Researcher: The target is the bacterial ribonuclease VapC: MILVDSTVWIDFLRKQRTTPTAILERLLELGEAAVTPVIVQEILQGATDASSFERLRAHFLPLPLLKTRSGAATHVAAAELYARCRWAGITPRSPHDCLIAIVAVEHDVPLLHDDRDFEHLAEMELKLRLIPKR

The starting design is an antibody Fv: VH: QVELVQSGAEVKKPGESLKISCKGSGYTSDYVFIGWVRQAPGKGLEWMGEILPEANYIEYSPSFQGQVTISADKSISTAYLQWSSLKASDTAMYYCARPTDNQYGSEYWGQGTLVTVSS VL: DIALTQPASVSGSPGQSITISCTGTSSFDISDNDVSWYQQHPGKAPKLMIYEDSKRPSGVSNRFSGSKSGNTASLTISGLQAEDEADYYCSSFDKNRKVLVFGGGTKLTVL

This is the structural model for those sequences.
Amino acid sequence: MILVDSTVWIDFLRKQRTTPTAILERLLELGEAAVTPVIVQEILQGATDASSFERLRAHFLPLPLLKTRSGAATHVAAAELYARCRWAGITPRSPHDCLIAIVAVEHDVPLLHDDRDFEHLAEMELKLRLIPKR
Amino acid sequence: QVELVQSGAEVKKPGESLKISCKGSGYTSDYVFIGWVRQAPGKGLEWMGEILPEANYIEYSPSFQGQVTISADKSISTAYLQWSSLKASDTAMYYCARPTDNQYGSEYWGQGTLVTVSS
Amino acid sequence: DIALTQPASVSGSPGQSITISCTGTSSFDISDNDVSWYQQHPGKAPKLMIYEDSKRPSGVSNRFSGSKSGNTASLTISGLQAEDEADYYCSSFDKNRKVLVFGGGTKLTVL
């Protein structure tokens, strides 16, 4: 299982030809592309009308889903990661990136990304594995 | 510990085919590019291309597109570089390389395969 | 033409510091692309010395440091030793063209 960040999903849906979107296409063929609830939210909230919303929902709900821990434990860990970044002088552009990173860490799966913000997060959270590596 | 072991040196004539190998061991992560690098005698390093074996995703340098074939067999952790018809100008040392699971940059290199093409 | 330009050679005496430059051509702006540095002794495979502009792999001496300013990356070797005599290559991956580029190489001589 590979957790796929929202940016890669959005580029894929827009038919952009990037290394991450090519990998995502292959992961979908293998049944190994996963989402987490906040990623599903980010993708679906971008829908421009009800028809588009339902098409996205139909595509994303059947995907492998990596869940957070019961209660607030995962969100507390994500908040700690965000705070540690700020104490080091780095402000993540999205609080959701920290949550996505912690979900990947907790499930021991790589994160397929295309965002320098995740590279900065990997410096602050050494268990975060980013792909692809070159 | 990560290790890349390449096939042995080759002496070939122009027009012959060749497939050389790079067998990896000692790593636990998938989705790491395996690159191929050429070094002609007395010359610098040239990137030929790379493969992501798990996705069978291949990128070629424009200079080598259509000149060689990069492939892999994930089941035996082996990447390949192949020529259908060798030229004397293919005489070079060929390296495979990959990064670590946790760092970027090509930290692990095979020992190299010397290919000599002469009549 | 996508290329990285390095001086053909540099030299220094034991204990000195030297700097090797690596500059992108007009068609290759390395300011937004990570630069790596490799050391190669005769008959040996290259060894990664610097990655992501300035980071050292485990086991690489802190005498080796990397930096980047604009379209020029630099490798600095302090406390020069005889075993530092080798060829040095910079490299950078162009994300837009999906091409990895090596510099032409710099021969370091320790006098």

How does it sit?

Modeller: Every structure and outcome here comes from prediction rather than measurement. Numbering runs sequentially along each chain.

Heavy F33 and G105 make backbone hydrogen bonds to the target's last residues, K133 and R134 respectively. Heavy E50 forms a salt bridge with that arginine, and heavy P99 and light F93 rest against it. Heavy L52 and Y57 meet the target helix carrying T19, A22 and I23, while light K55 pairs with target E123.

Researcher: Heavy L52, in CDR-H2, lies against target I23. Does L52→D make the binder stickier?

Modeller: No, it is predicted to be less sticky, and no reliable pose emerges. Aspartate probably makes a poor partner for isoleucine, putting a charge where leucine offers a hydrophobic surface. The starting design remains the baseline.

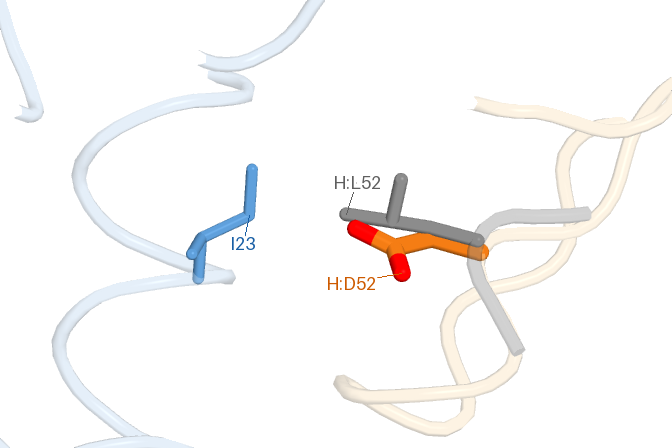
Heavy L52→D is overlaid on the baseline pose beside target I23, with the old side chain gray, the new one orange and the target blue. Throughout, dashed lines are the polar contacts of just the one model drawn; a bond that most other predictions lack is treated as absent in the text.

Researcher: Heavy F33, in CDR-H1, packs against target P132 and R134, while light K98, in CDR-L3, grazes target R17, T18 and T19. Does a mutant with heavy F33→W and light K98→R gain or lose affinity?

Modeller: It loses predicted affinity and has no dependable pose. Tryptophan may crowd the target's tail, though this pair cannot separate the two effects.

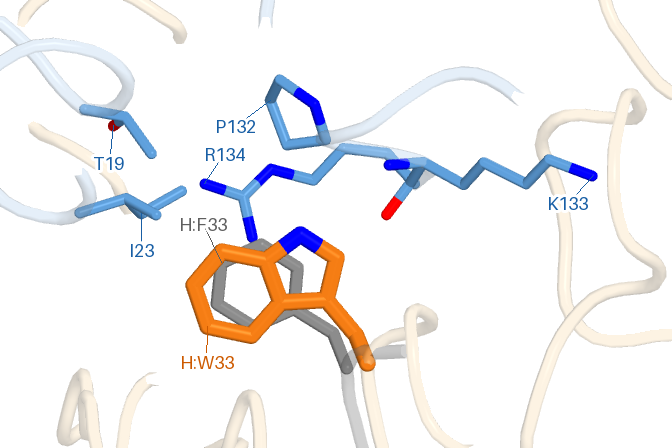
Heavy F33→W appears with target T19, I23 and P132 to R134.

Researcher: Heavy A55, in CDR-H2, only brushes target R26. Does A55→W make a weaker binder?

Modeller: Yes, weaker in the prediction. Its placement is uncertain, but tryptophan's double ring may be too bulky to fit beside this helix.

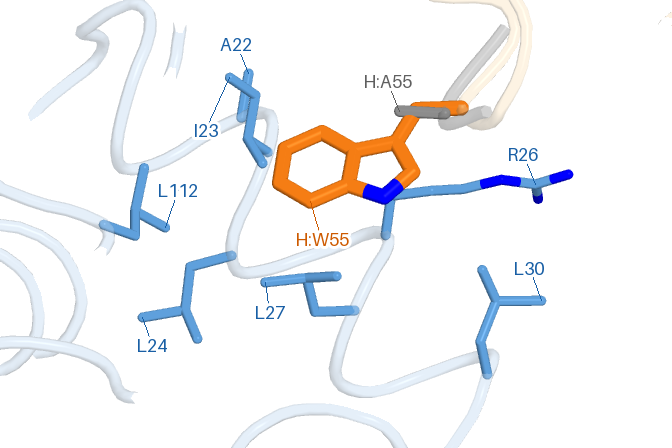
Heavy A55→W is overlaid on the baseline pose near target I23, R26, L27 and L30.

Researcher: If heavy A55→E were made at that same spot by target R26, would the binder lose grip?

Modeller: Yes, its grip is expected to loosen. Glutamate could in principle pair with arginine, but no trustworthy pose supports that. The nearby target I23 and L27 are hydrophobic and may disfavor a charge.

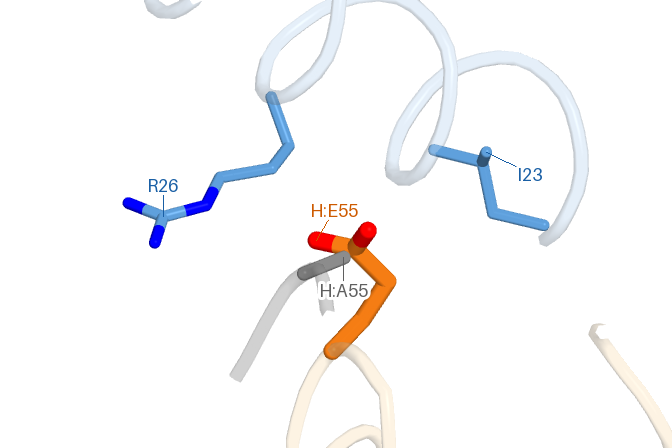
Heavy A55→E is shown beside target I23 and R26.

Researcher: Heavy F33 and the CDR-H3 residue G105 both bond to the backbone of the target's tail. After heavy F33→Y and G105→F, does the binder attach better?

Modeller: No, it is modelled as attaching less well, with no settled pose. A ring replacing glycine could obstruct the backbone's close approach, or tyrosine's hydroxyl could fit badly. Neither substitution is isolated here.

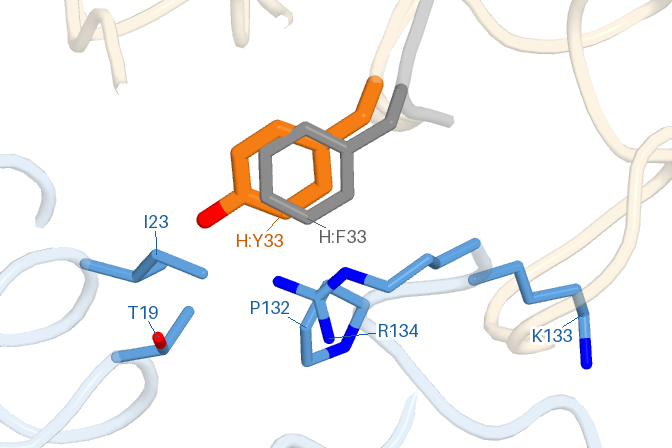
Heavy F33→Y is overlaid on the baseline pose near target T19, I23 and P132 to R134.

Researcher: Heavy A55 hardly reaches target R26, and light F93, in CDR-L3, leans on target R134. Do heavy A55→F and light F93→Y make the binder stickier?

Modeller: Yes, stickier by prediction, and this mutant becomes the baseline. Heavy F55 packs against target I2, I23, R26 and L27, and its backbone hydrogen-bonds to R26. Light Y93 keeps the packing and adds hydrogen bonds to target T19 and R134. A single ring seems to fill the hydrophobic patch without tryptophan's bulk, while the hydroxyl finds polar partners, but either substitution or both could supply the gain.

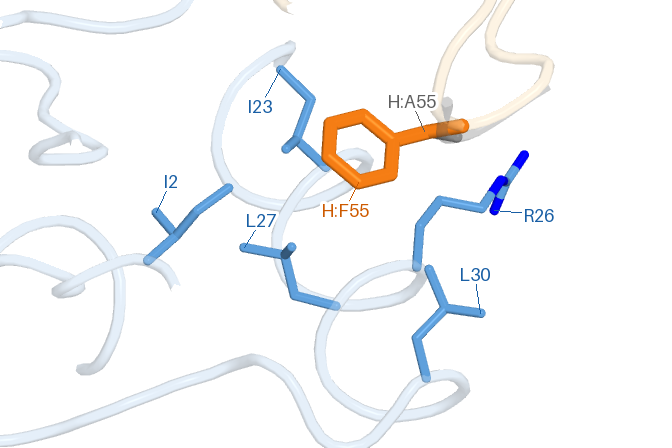
Heavy A55→F is shown among target I2, I23, R26, L27 and L30.

Researcher: Heavy E59, in CDR-H2, hydrogen-bonds to target T19 and forms a salt bridge with R134. Heavy P99, in CDR-H3, rests on target K133 and R134. Does the mutant with E59→A and P99→E gain or lose affinity?

Modeller: It loses a great deal of predicted affinity and cannot be placed reliably, so the baseline stands. Alanine cannot make glutamate's polar bonds, and replacing proline may reshape the loop. Either could matter.

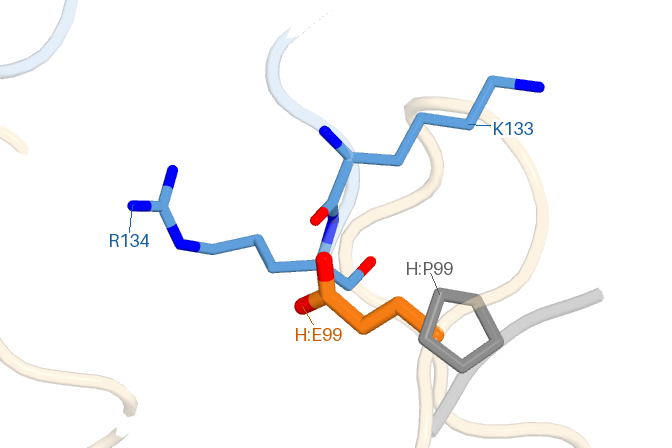
Heavy P99→E is overlaid on the baseline pose beside target K133 and R134.

Researcher: In this baseline, heavy F33 touches target T19, P132 and R134 and bonds to the K133 backbone. Does F33→W alone make a weaker binder?

Modeller: Yes, it is computed to be far weaker, and here tryptophan alone is responsible. No clear pose results, but the larger ring plausibly fails to fit between the target's helix and tail, disturbing the backbone pairing.

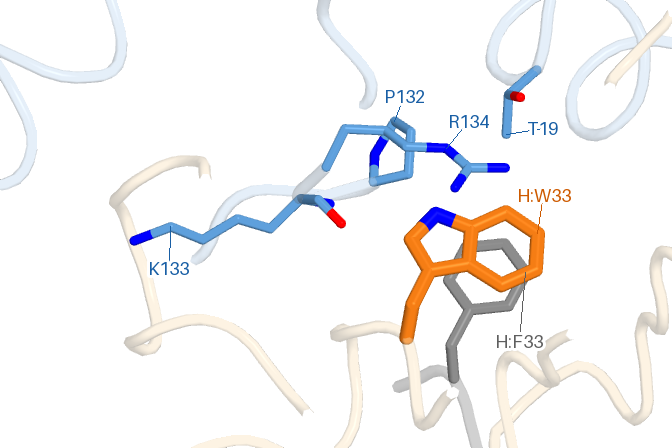
Heavy F33→W appears with target T19, P132, K133 and R134.

Researcher: Heavy Y57, in CDR-H2, lies on target T19 and A22. Would the Y57→I mutant lose grip?

Modeller: No, its predicted grip tightens, and it becomes the baseline. Heavy I57 packs against target A22 and I23, so a compact, branched side chain may suit this helix better. Elsewhere, heavy Y31 gains a backbone hydrogen bond with target K133, and heavy Y104 bonds to target H113. Light Y93 loses its bond to target T19, and light K68 nears the similarly charged target R116. Some of the benefit may therefore come from the interface resettling.

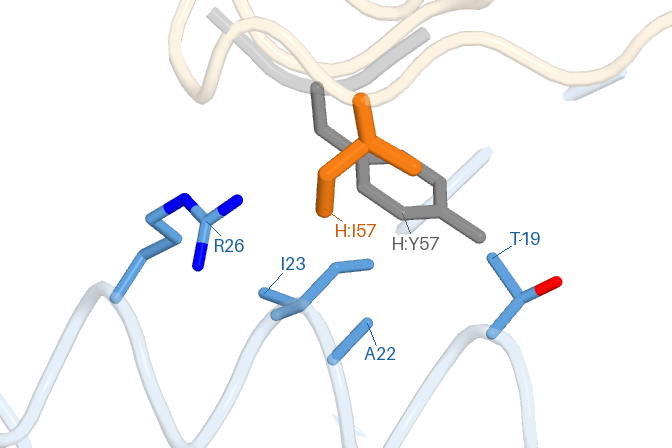
Heavy Y57→I is shown with target T19, A22, I23 and R26.

Researcher: Heavy Y104, in CDR-H3, has that H113 bond and touches target E119 and K133. Light Y93 bonds to and packs against target R134. After heavy Y104→L and light Y93→E, does the binder attach better?

Modeller: No, it is predicted to attach far less well, and its pose is unresolved. Losing two rings that combine packing with hydrogen bonding probably outweighs any attraction between glutamate and arginine, though their shares are unknown.

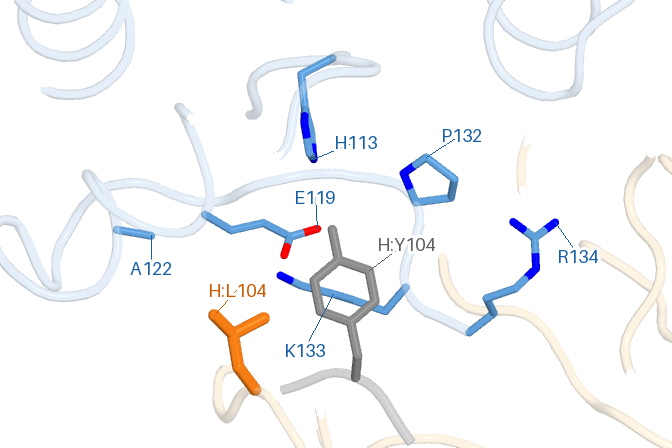
Heavy Y104→L is overlaid on the baseline pose near target H113, E119 and K133.

Researcher: Heavy E50, in CDR-H2, pairs with target R134, and heavy T100, in CDR-H3, skims target K133. Do E50→I and T100→S make the binder stickier?

Modeller: No, much less sticky in the prediction, with no convincing pose. Removing a salt bridge to the terminal arginine is the likelier cause, but the serine may contribute.

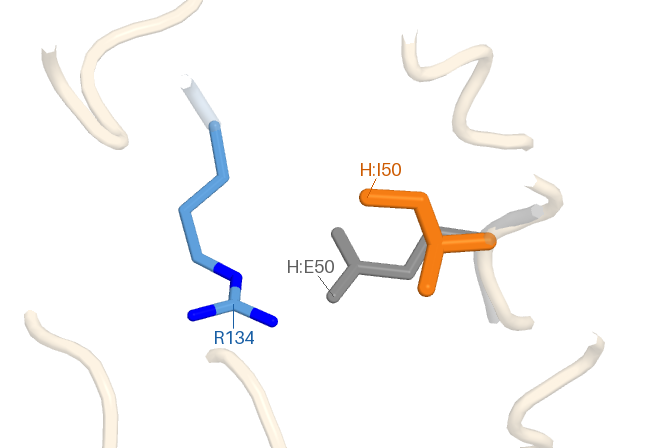
Heavy E50→I is overlaid on the baseline pose beside target R134.

Researcher: Heavy F55 now covers target I23, R26 and L27, while heavy D101, in CDR-H3, just reaches target K133. Tell me whether the mutant with F55→D and D101→Q gains or loses affinity.

Modeller: Its computed affinity falls sharply, and its contacts are uncertain. Aspartate probably suits the hydrophobic patch poorly, consistent with glutamate's result there, although heavy D101→Q could also be costly.

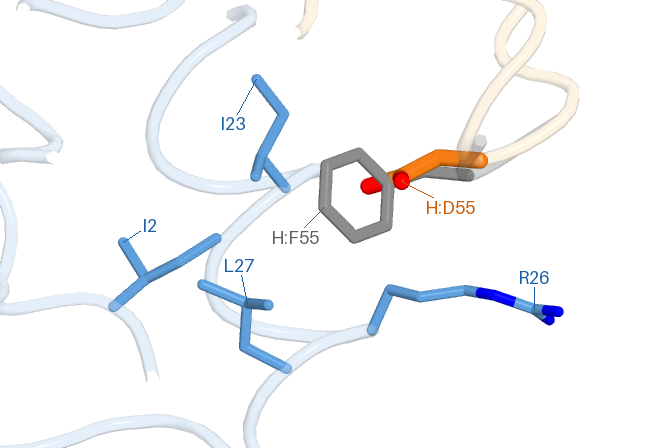
Heavy F55→D appears among target I2, I23, R26 and L27.

Researcher: Light D34, in CDR-L1, forms a salt bridge with target R116 but sits near the negative target E119. Does D34→Y make a weaker binder?

Modeller: No, a stronger one is predicted, and it becomes the baseline. Light Y34 hydrogen-bonds to target E119 and packs against it, and light E52 no longer sits close to that glutamate. Easing the repulsion and adding these contacts apparently outweighs the lost salt bridge.

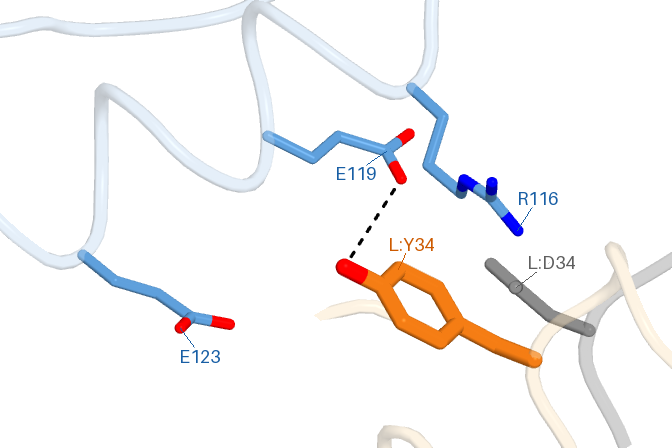
Light D34→Y is shown with target R116, E119 and E123.

Researcher: Heavy P99 still rests against target K133 and R134. Would the P99→G mutant lose grip?

Modeller: Yes, its modelled grip loosens. Glycine keeps no consistent contact with the target. It lacks proline's packing surface and probably leaves the loop more flexible.

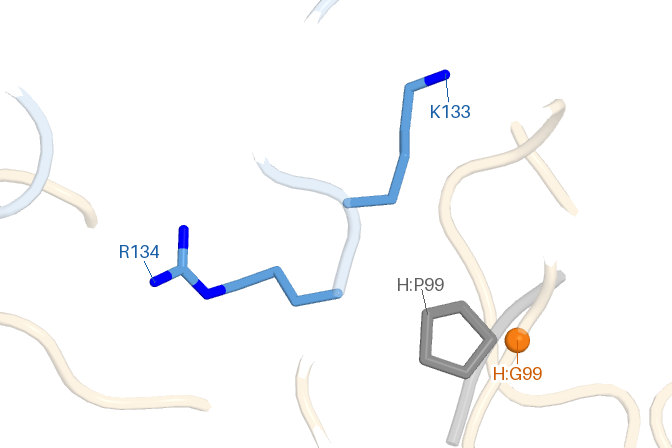
Heavy P99→G appears beside target K133 and R134.

Researcher: With heavy P99→K facing those same two target residues, does the binder attach better than the baseline?

Modeller: No, it is expected to attach far less well, and no firm pose emerges. Besides giving up proline's shape, lysine would bring a positive charge next to two others, which may explain the size of the loss.

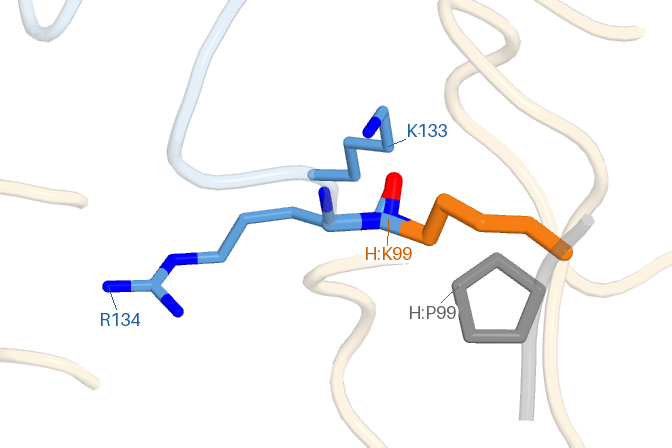
Heavy P99→K appears beside target K133 and R134.

Researcher: Heavy L52 still contacts target I23. Does L52→P make the binder stickier?

Modeller: No, far less sticky by prediction, without a credible pose. Proline offers less hydrophobic reach than leucine and may distort the CDR-H2 backbone that positions heavy F55 and I57.

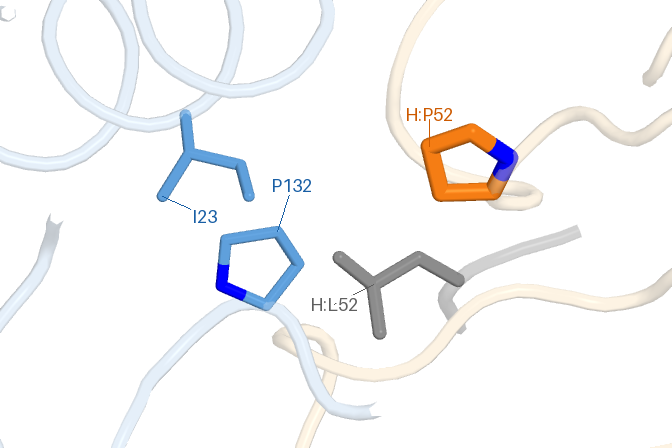
Heavy L52→P is shown with target I23 and P132.

Researcher: Which design ranks best overall?

Modeller: The one carrying heavy A55→F and Y57→I with light D34→Y and F93→Y. It is predicted to bind far better than the start, with a confidently modelled interface. Its sequence is: VH: QVELVQSGAEVKKPGESLKISCKGSGYTSDYVFIGWVRQAPGKGLEWMGEILPEFNIIEYSPSFQGQVTISADKSISTAYLQWSSLKASDTAMYYCARPTDNQYGSEYWGQGTLVTVSS VL: DIALTQPASVSGSPGQSITISCTGTSSFDISDNYVSWYQQHPGKAPKLMIYEDSKRPSGVSNRFSGSKSGNTASLTISGLQAEDEADYYCSSYDKNRKVLVFGGGTKLTVL

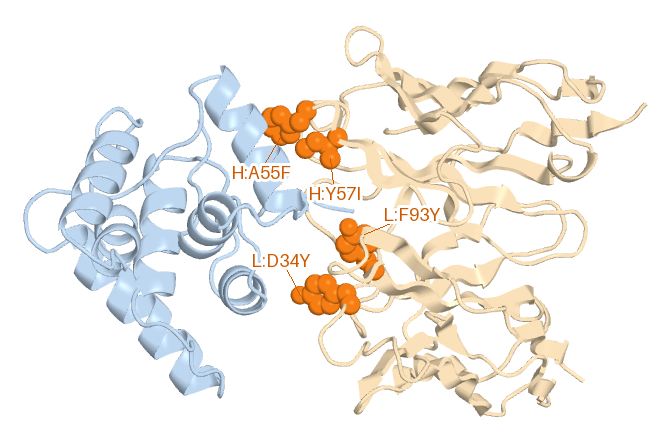
The whole final complex shows the target in pale blue and the binder in pale orange, with side chains that differ from the start as orange spheres.

Researcher: What does this target want from a binder?

Modeller: The predictions favor a close fit around the target's positive tail, K133 and R134. Acidic heavy E50 and E59 pair with the arginine, heavy Y31, F33 and G105 bond to the tail's backbone, and heavy P99, heavy Y104 and light Y93 pack around it.

Along the target helix from A22 to L27, they favor hydrophobic side chains of suitable size: leucine at heavy 52, phenylalanine at heavy 55 and isoleucine at heavy 57. Beside target E119, they prefer a neutral, hydrogen-bonding tyrosine at light 34 to aspartate.

Single substitutions argue against tryptophan at heavy 33 or 55, aspartate or proline at heavy 52, glutamate at heavy 55, and glycine or lysine at heavy 99. Removing the acids or tyrosines around the tail also looks costly, though that evidence comes only from paired substitutions.